Edits to a minibinder against an Actinomycetes DUF302 domain-containing protein

Target, a DUF302 domain-containing protein: MSYDRTVRLAVTDFDAATAAVRQALADQGFGSLTEIDVQATLKAKLGHDMEDYLILGACNPPLAHQALEADRSIGLLLPCNVVVRRDGDHTLVQALDPDTMVTLTGLDVLKPVADEATVRLDAALSALAAT

Starting minibinder, 82 residues: SALAERHQAQMRRLFEAFAEKIREAKKKGRERALVVLQVAKQMIYTYALGAMAEVPPDEARQLYDLMQELVRRAQEIFESNN

The two are predicted to dock like this:
Amino acid sequence: MSYDRTVRLAVTDFDAATAAVRQALADQGFGSLTEIDVQATLKAKLGHDMEDYLILGACNPPLAHQALEADRSIGLLLPCNVVVRRDGDHTLVQALDPDTMVTLTGLDVLKPVADEATVRLDAALSALAAT
Amino acid sequence: SALAERHQAQMRRLFEAFAEKIREAKKKGRERALVVLQVAKQMIYTYALGAMAEVPPDEARQLYDLMQELVRRAQEIFESNN
């Protein structure tokens, strides 16, 4: 059982890859509510070196609203995290499987929300894979 | 500082919520519990890393250490016989 969906990009410019990810998500209705530049934060705070690693908090507001109406505690899983990170000469894009919200809550009423999020997320990842 | 203490408290609340979910998932099988564990780790990491950016290095170190402790405890719950 997988909890994430992953795409590998041949794009070597990390900023270009990040911009493509943001656009692909936006085309499917996901905005970035939060951003964590993990590489920069660990370097600045701890002096640790690591690969380029960015976490985007992707949110589709209508779907987030529907999920919150079904279970206020679903906020523990929102916004949906999308990781963009360097892996050798490729860039990986990893998104949390939206079906996880149904798995964790046991609430079948969330299935339509999870299914719609999955359709949109897969469309975004497919668009990225075509580049 | 008060901000760092608030972040530590929130991290512990996140951990406690997921600890219960891991225990519940274990009753349904190892495969389900593994998914819950991985999501719990991801949420603790994401919160802690974001919080570290808002505080000075000495407090960021404390949040980082707490993050590692809570992730380890979540793993232990997953692996325990209880």
């Amino acid at each position: 059982m997988s909890y994430d969906r992953t795409v590998r990009l041949a794009v070597t410019d990390f900023d270009a890859a990040t911009a493509a990810v943001r656009q692909a998500l936006a085309d499917q209705g996901f905005g970035s509510l939060t951003e964590i530049d993990v590489q920069a934060t660990l370097k600045a705070k701890l002096g640790h070196d690591m690969e380029d690693y960015l976490i985007l908090g992707a949110c589709n507001p209508p779907l987030a609203h529907q999920a919150l109406e079904a279970d206020r505690s679903i906020g523990l899983l929102l916004p949906c995290n999308v990781v963009v990170r360097r892996d050798g000469d490729h860039t990986l894009v990893q998104a949390l499987d939206p079906d996880t919200m149904v798995t964790l809550t046991g609430l079948d009423v969330l299935k339509p929300v999870a299914d719609e999020a999955t359709v949109r997320l897969d469309a975004a990842l497919s668009a990225l894979a075509a580049t | 500082s008060a901000l760092a203490e608030r972040h530590q408290a929130q991290m512990r609340r996140l951990f406690e919520a997921f600890a219960e979910k891991i225990r519940e998932a274990k009753k349904k099988g190892r495969e389900r519990a593994l998914v819950v564990l991985q999501v719990a780790k991801q949420m603790i990491y994401t919160y802690a890393l974001g919080a570290m950016a808002e505080v000075p290095p000495d407090e960021a170190r404390q949040l980082y250490d707490l993050m590692q402790e809570l992730v380890r405890r979540a793993q232990e719950i997953f692996e325990s016989n209880n």

The site is largely nonpolar. The binder's second helix runs from target M1, Y3, T103 and L104, past L77 and the polar N81, to V38 and L42. Its first helix rests on target L76 and L77, and its third on target K45 and L46. All structures and binding effects here are computed, not measured. Edits name binder positions, and each mutant is built on and compared with the incumbent, the best design so far.

A60Y, in the third helix, is predicted to make the binder less sticky toward the target. The original alanine lies against target K45, whereas the tyrosine mutant cannot be placed reliably on the target. A large ring may not fit where a methyl group sits. The starting design remains the incumbent.

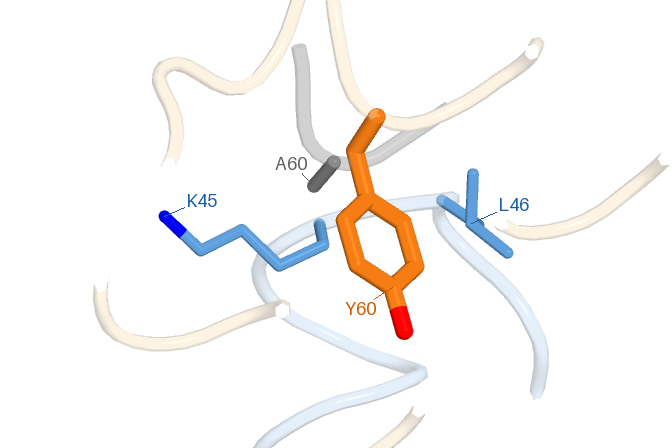
A60Y beside target K45 and L46, with the old side chain gray, the new one orange and target residues blue. Only one of the repeated predictions is pictured each time, with dashes for its possible hydrogen bonds; only those that persist from model to model count as bonds in the text.

The binder bearing R32N and Q42Y, both in the second helix, underperforms the incumbent in prediction. Binder R32 originally rests on target T103 and hydrogen-bonds to its backbone, while Q42 grazes target Y3. The mutant has no dependable bound arrangement. Losing arginine's reach or adding tyrosine's bulk could be responsible, and neither edit is kept.

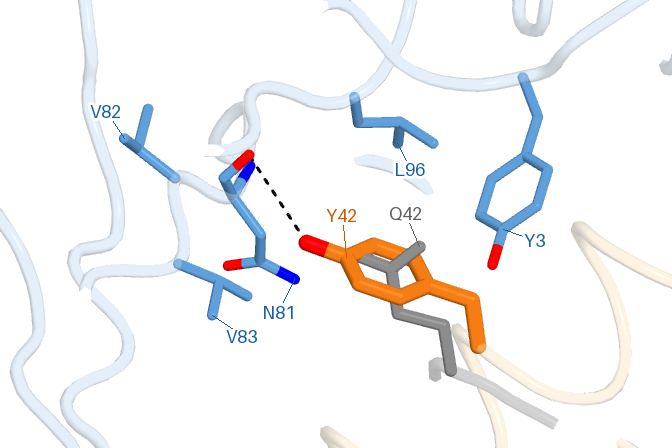
Q42Y with target Y3, N81, V82, V83 and L96.

With V55L in the loop and P57A in the third helix that follows it, the modelled grip is about as tight as before. Binder position 55 keeps its hydrogen bond to target K45, made through backbone atoms that valine and leucine share. Position 57 loses only a faint contact with target A44 and still brushes K45. The incumbent stays.

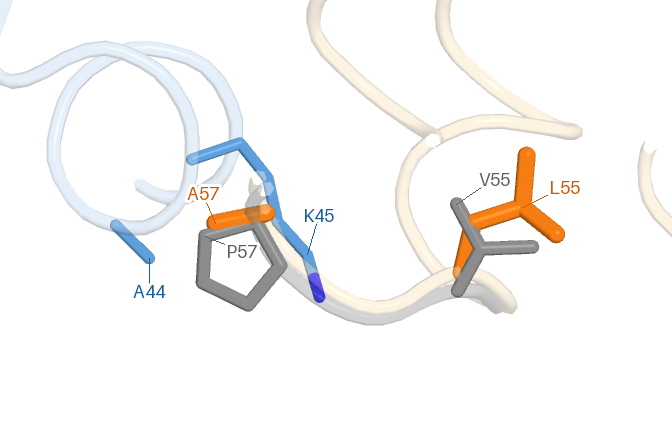
V55L and P57A near target A44 and K45.

The Q42M and G50A mutant, altered in the second helix, is expected to bind about as tightly as the incumbent. Methionine trades a marginal contact with target Y3 for packing against L96, and alanine's methyl group settles on target I36, which glycine hardly reaches. These added nonpolar contacts bring no evident benefit, and both edits are dropped.

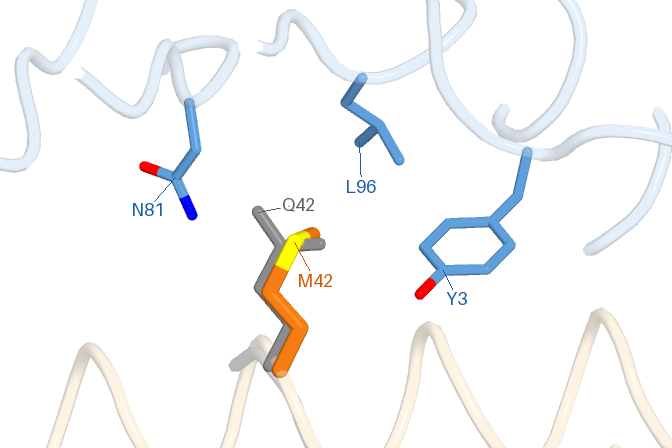
Q42M with target Y3, N81 and L96.

The computed effect of Q42E and L49I, again in the second helix, is strongly positive. Binder L49 contacts target V38 and L42; isoleucine keeps these and adds I36 and T41. Position 42 merely shifts its light contact from target Y3 to L96. Isoleucine branches nearer the backbone and may fit this patch better, but the mutant does not separate that change from the new negative charge. Both edits enter the incumbent.

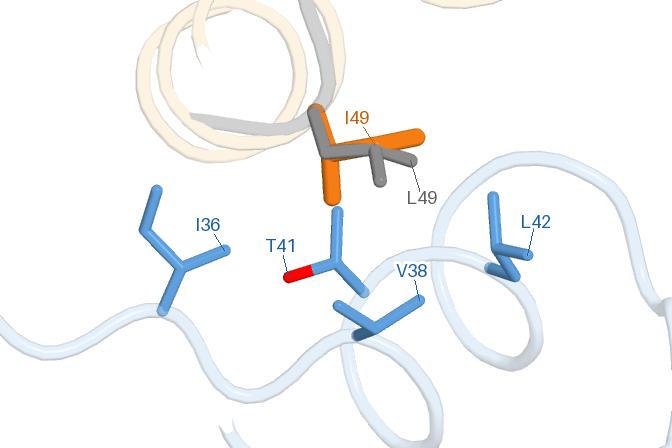
L49I among target I36, V38, T41 and L42.

Following Y45F in the second helix and D65N in the third, the complex shows improved predicted binding. The ring at binder position 45 stays on target V38 and, without its hydroxyl, also meets target I55. A wholly nonpolar ring plausibly suits these aliphatic neighbors. Position 65 has no persistent target contact in either form, although removing its charge could contribute. Both edits are carried forward.

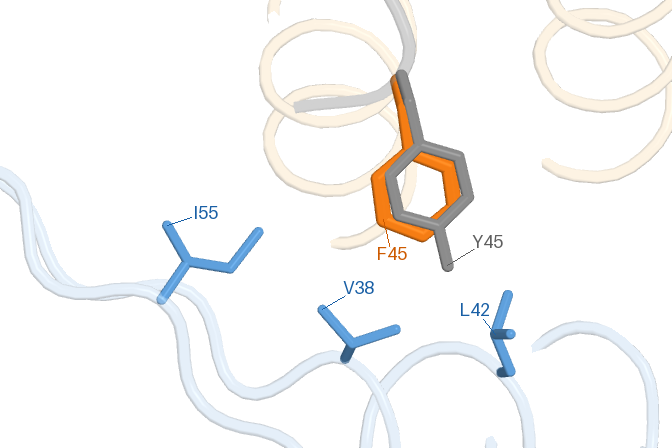
Y45F with target V38, L42 and I55.

F18I in the first helix and V35L in the second together render the binder less sticky in the model. Binder F18 lies on target L76, but the smaller isoleucine finds no lasting partner, and neighboring A17 also leaves L76. Position 35 moves from target M1 to Y3 and T103. Weaker anchoring of the first helix is one possible cause, and the shift at 35 another. Neither edit is retained.

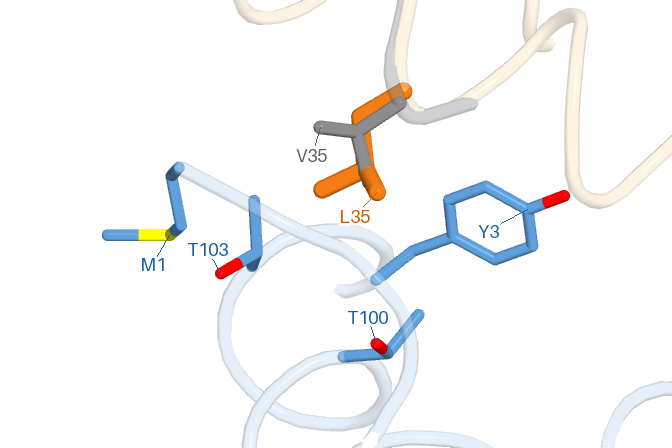
V35L with target M1, Y3, T100 and T103.

The mutant carrying E31K and V35N, early in the second helix, is predicted to underperform the incumbent. Position 31 reverses its charge and gives up a slight contact with target M1, while asparagine only skims the same methionine that valine packs against. Binder A17 and F18 also lose target L76. A polar amide is probably a poor partner for methionine, though the charge reversal may matter too. The incumbent is unchanged.

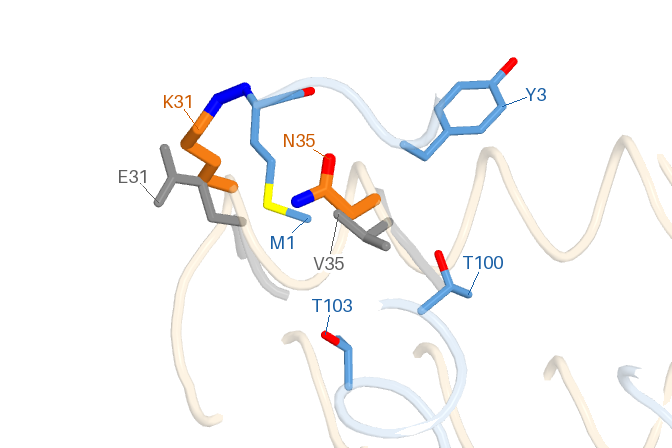
V35N and E31K near target M1, Y3, T100 and T103.

The R32Q mutant's computed grip is neither clearly tighter nor looser than before. Arginine at this second-helix position leans on target T103, whereas the shorter glutamine holds no consistent contact. Binder A17 and F18 again leave target L76, which suggests that losing those contacts need not be costly in itself. The edit is not adopted.

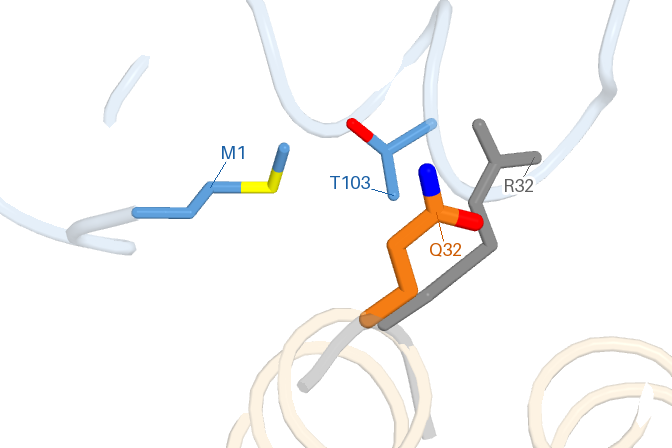
R32Q beside target M1 and T103.

The M43W mutant is predicted to bind less tightly than the incumbent. Methionine, midway along the second helix, rests on target L77, and tryptophan extends this contact to L78. Elsewhere, binder R61 gains a hydrogen bond to the backbone of target L46, while A17 and F18 lose target L76. The bulky indole may shift how the binder sits, but the contacts alone do not explain the decline. M43 stays.

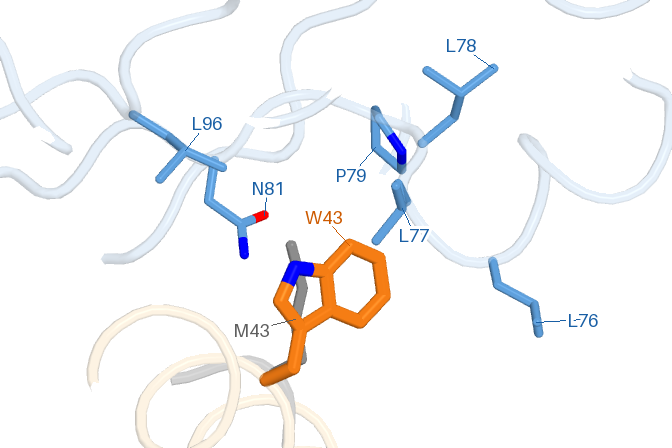
M43W with target L76, L77, L78, P79, N81 and L96.

The modelled effect of A53Y on binding is strongly negative. Alanine, near the end of the second helix, lightly touches target T41 and K45. Tyrosine makes a backbone hydrogen bond to K45 but gains no packing for its ring, and binder A17 and F18 come off target L76. A reasonable inference is that there is too little room beside the target helix. The edit is discarded.

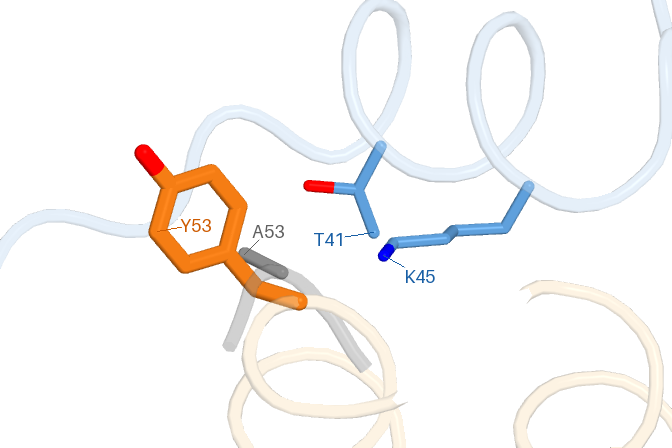
A53Y beside target T41 and K45.

After I49M in the second helix and R61A in the third, predicted binding is essentially unchanged. Methionine keeps target V38 and L42 but loses I36 and T41, and alanine scarcely reaches target L46, where arginine packs. Binder F45 gains a contact with target Y53, which may compensate. Since methionine has the same partners as the original leucine, isoleucine's extra contacts are at best a partial explanation of the earlier gain. The incumbent stands.

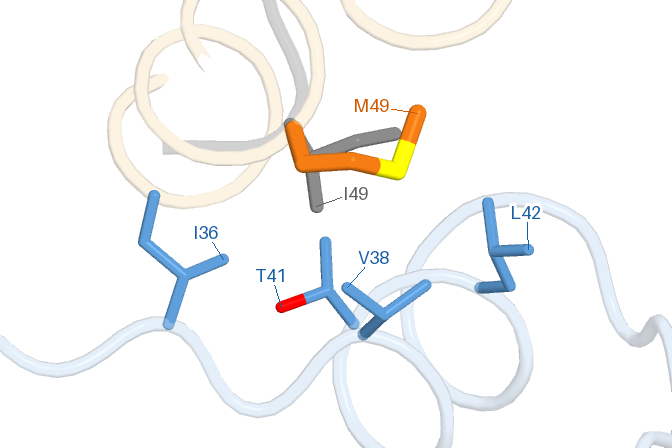
I49M among target I36, V38, T41 and L42.

E42I in the second helix and A60L in the third are computed to leave the binder far less sticky. In the incumbent, E42 brushes target N81 and A60 sits against target K45; the mutant yields no trustworthy placement. As with A60Y, crowding at position 60 is plausible, although a branched nonpolar residue beside target N81 could also be unfavorable. Both edits are set aside.

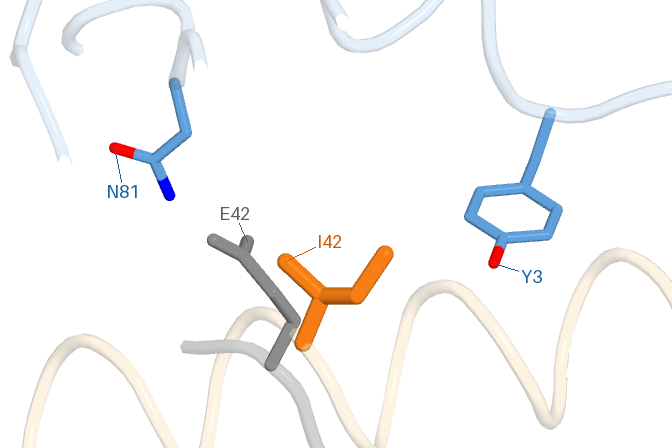
E42I with target Y3 and N81.

The binder bearing M43K outperforms the incumbent in prediction. Lysine preserves this second-helix position's packing on target L77 and adds hydrogen bonds to the backbone of target L77 and P79. Its slender chain probably stands in for methionine while its amino group satisfies carbonyl oxygens, a combination not seen with tryptophan. Binder K21 also gains target L76 and L104, and V35 gains target T103, while V39 loses L104. This mutant becomes the incumbent.

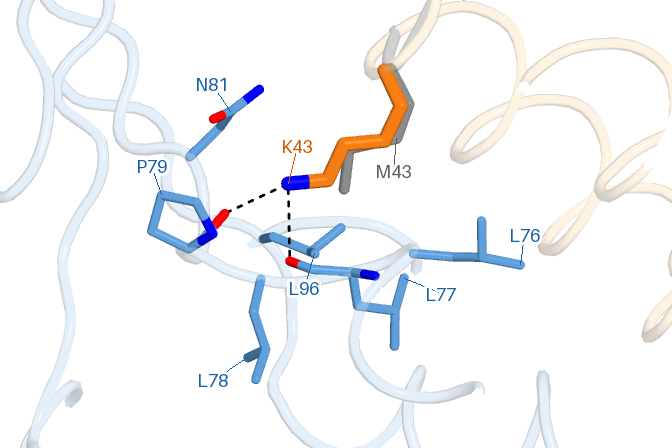
M43K with target L76, L77, L78, P79, N81 and L96.

With Q38E in the second helix and R61Q in the third, the expected grip is much as before. Position 38 still lies against target Y3, though its backbone hydrogen bond to that residue disappears, and position 61 still rests on target L46. The methylene groups common to the old and new side chains may supply this packing regardless of charge. Neither edit is kept.

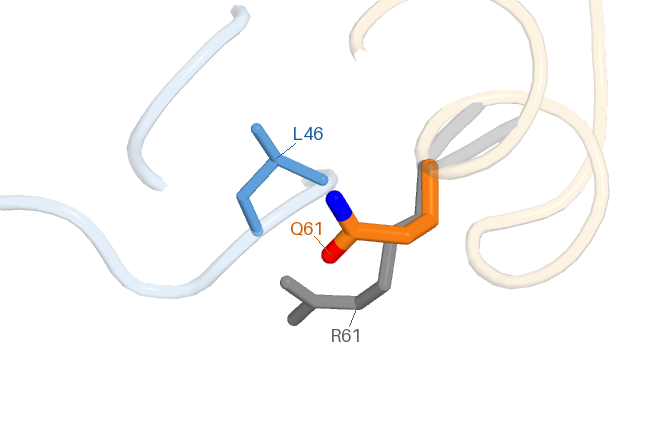
R61Q beside target L46.

The E42Q mutant, which restores the starting residue in the second helix, is predicted to bind about as tightly as the incumbent. By this stage binder E42 hydrogen-bonds to target Y3 and N81, whereas glutamine only packs against N81. Those bonds and the charge therefore appear dispensable. This points toward L49I as the source of the earlier joint gain, although the surrounding sequence has since changed. E42 is retained.

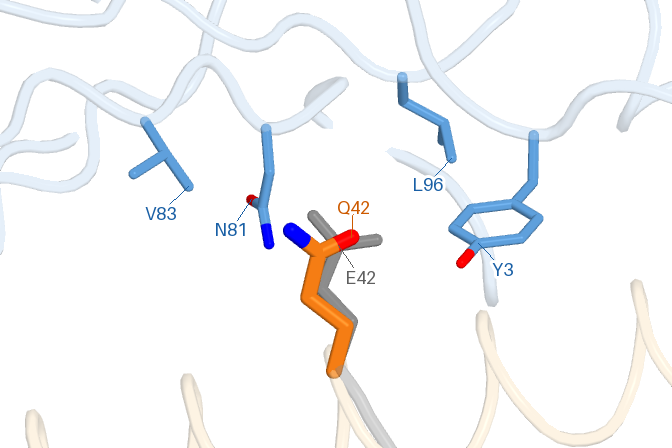
E42Q with target Y3, N81, V83 and L96.

The best design overall carries Q42E, K43 from the M43K edit, Y45F, L49I and D65N. It is predicted to bind far better than the start, and its interface is modelled with confidence.

Final sequence: SALAERHQAQMRRLFEAFAEKIREAKKKGRERALVVLQVAKEKIFTYAIGAMAEVPPDEARQLYNLMQELVRRAQEIFESNN

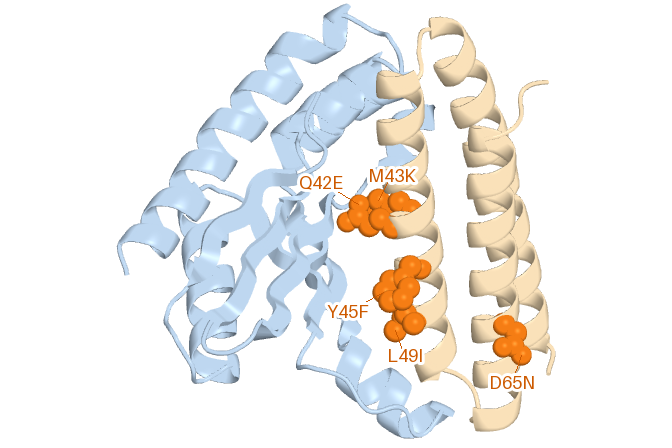
The whole final complex, with the target pale blue, the binder pale orange and side chains that differ from the start as orange spheres.

The predictions favor an interface carried by the binder's second helix. Nonpolar side chains suit positions 45 and 49, with phenylalanine against target V38 and I55 and isoleucine against target I36, V38 and T41. Each arrives with a companion edit, however, and methionine at 49 appears tolerable. The clearest single preference is lysine at 43, which combines packing with hydrogen bonds to the target backbone at L77 and P79. Binder T46, never edited, hydrogen-bonds to target N81, and valine at 35 covers target M1 and T103. On the flanks, binder A17, F18 and K21 meet target L76, while M52, R61 and Y64 gather around target L46.

The predictions also favor keeping alanine at binder positions 53 and 60, beside target K45, and avoiding tryptophan at 43. Replacing binder F18 or V35, or placing tyrosine or isoleucine at 42, is suspect, though only on the evidence of paired edits. Binder positions 32, 38, 55, 57 and 61 tolerate the substitutions tried. In these models, the target rewards closely fitted nonpolar surfaces and a well-placed hydrogen-bond donor more than added bulk.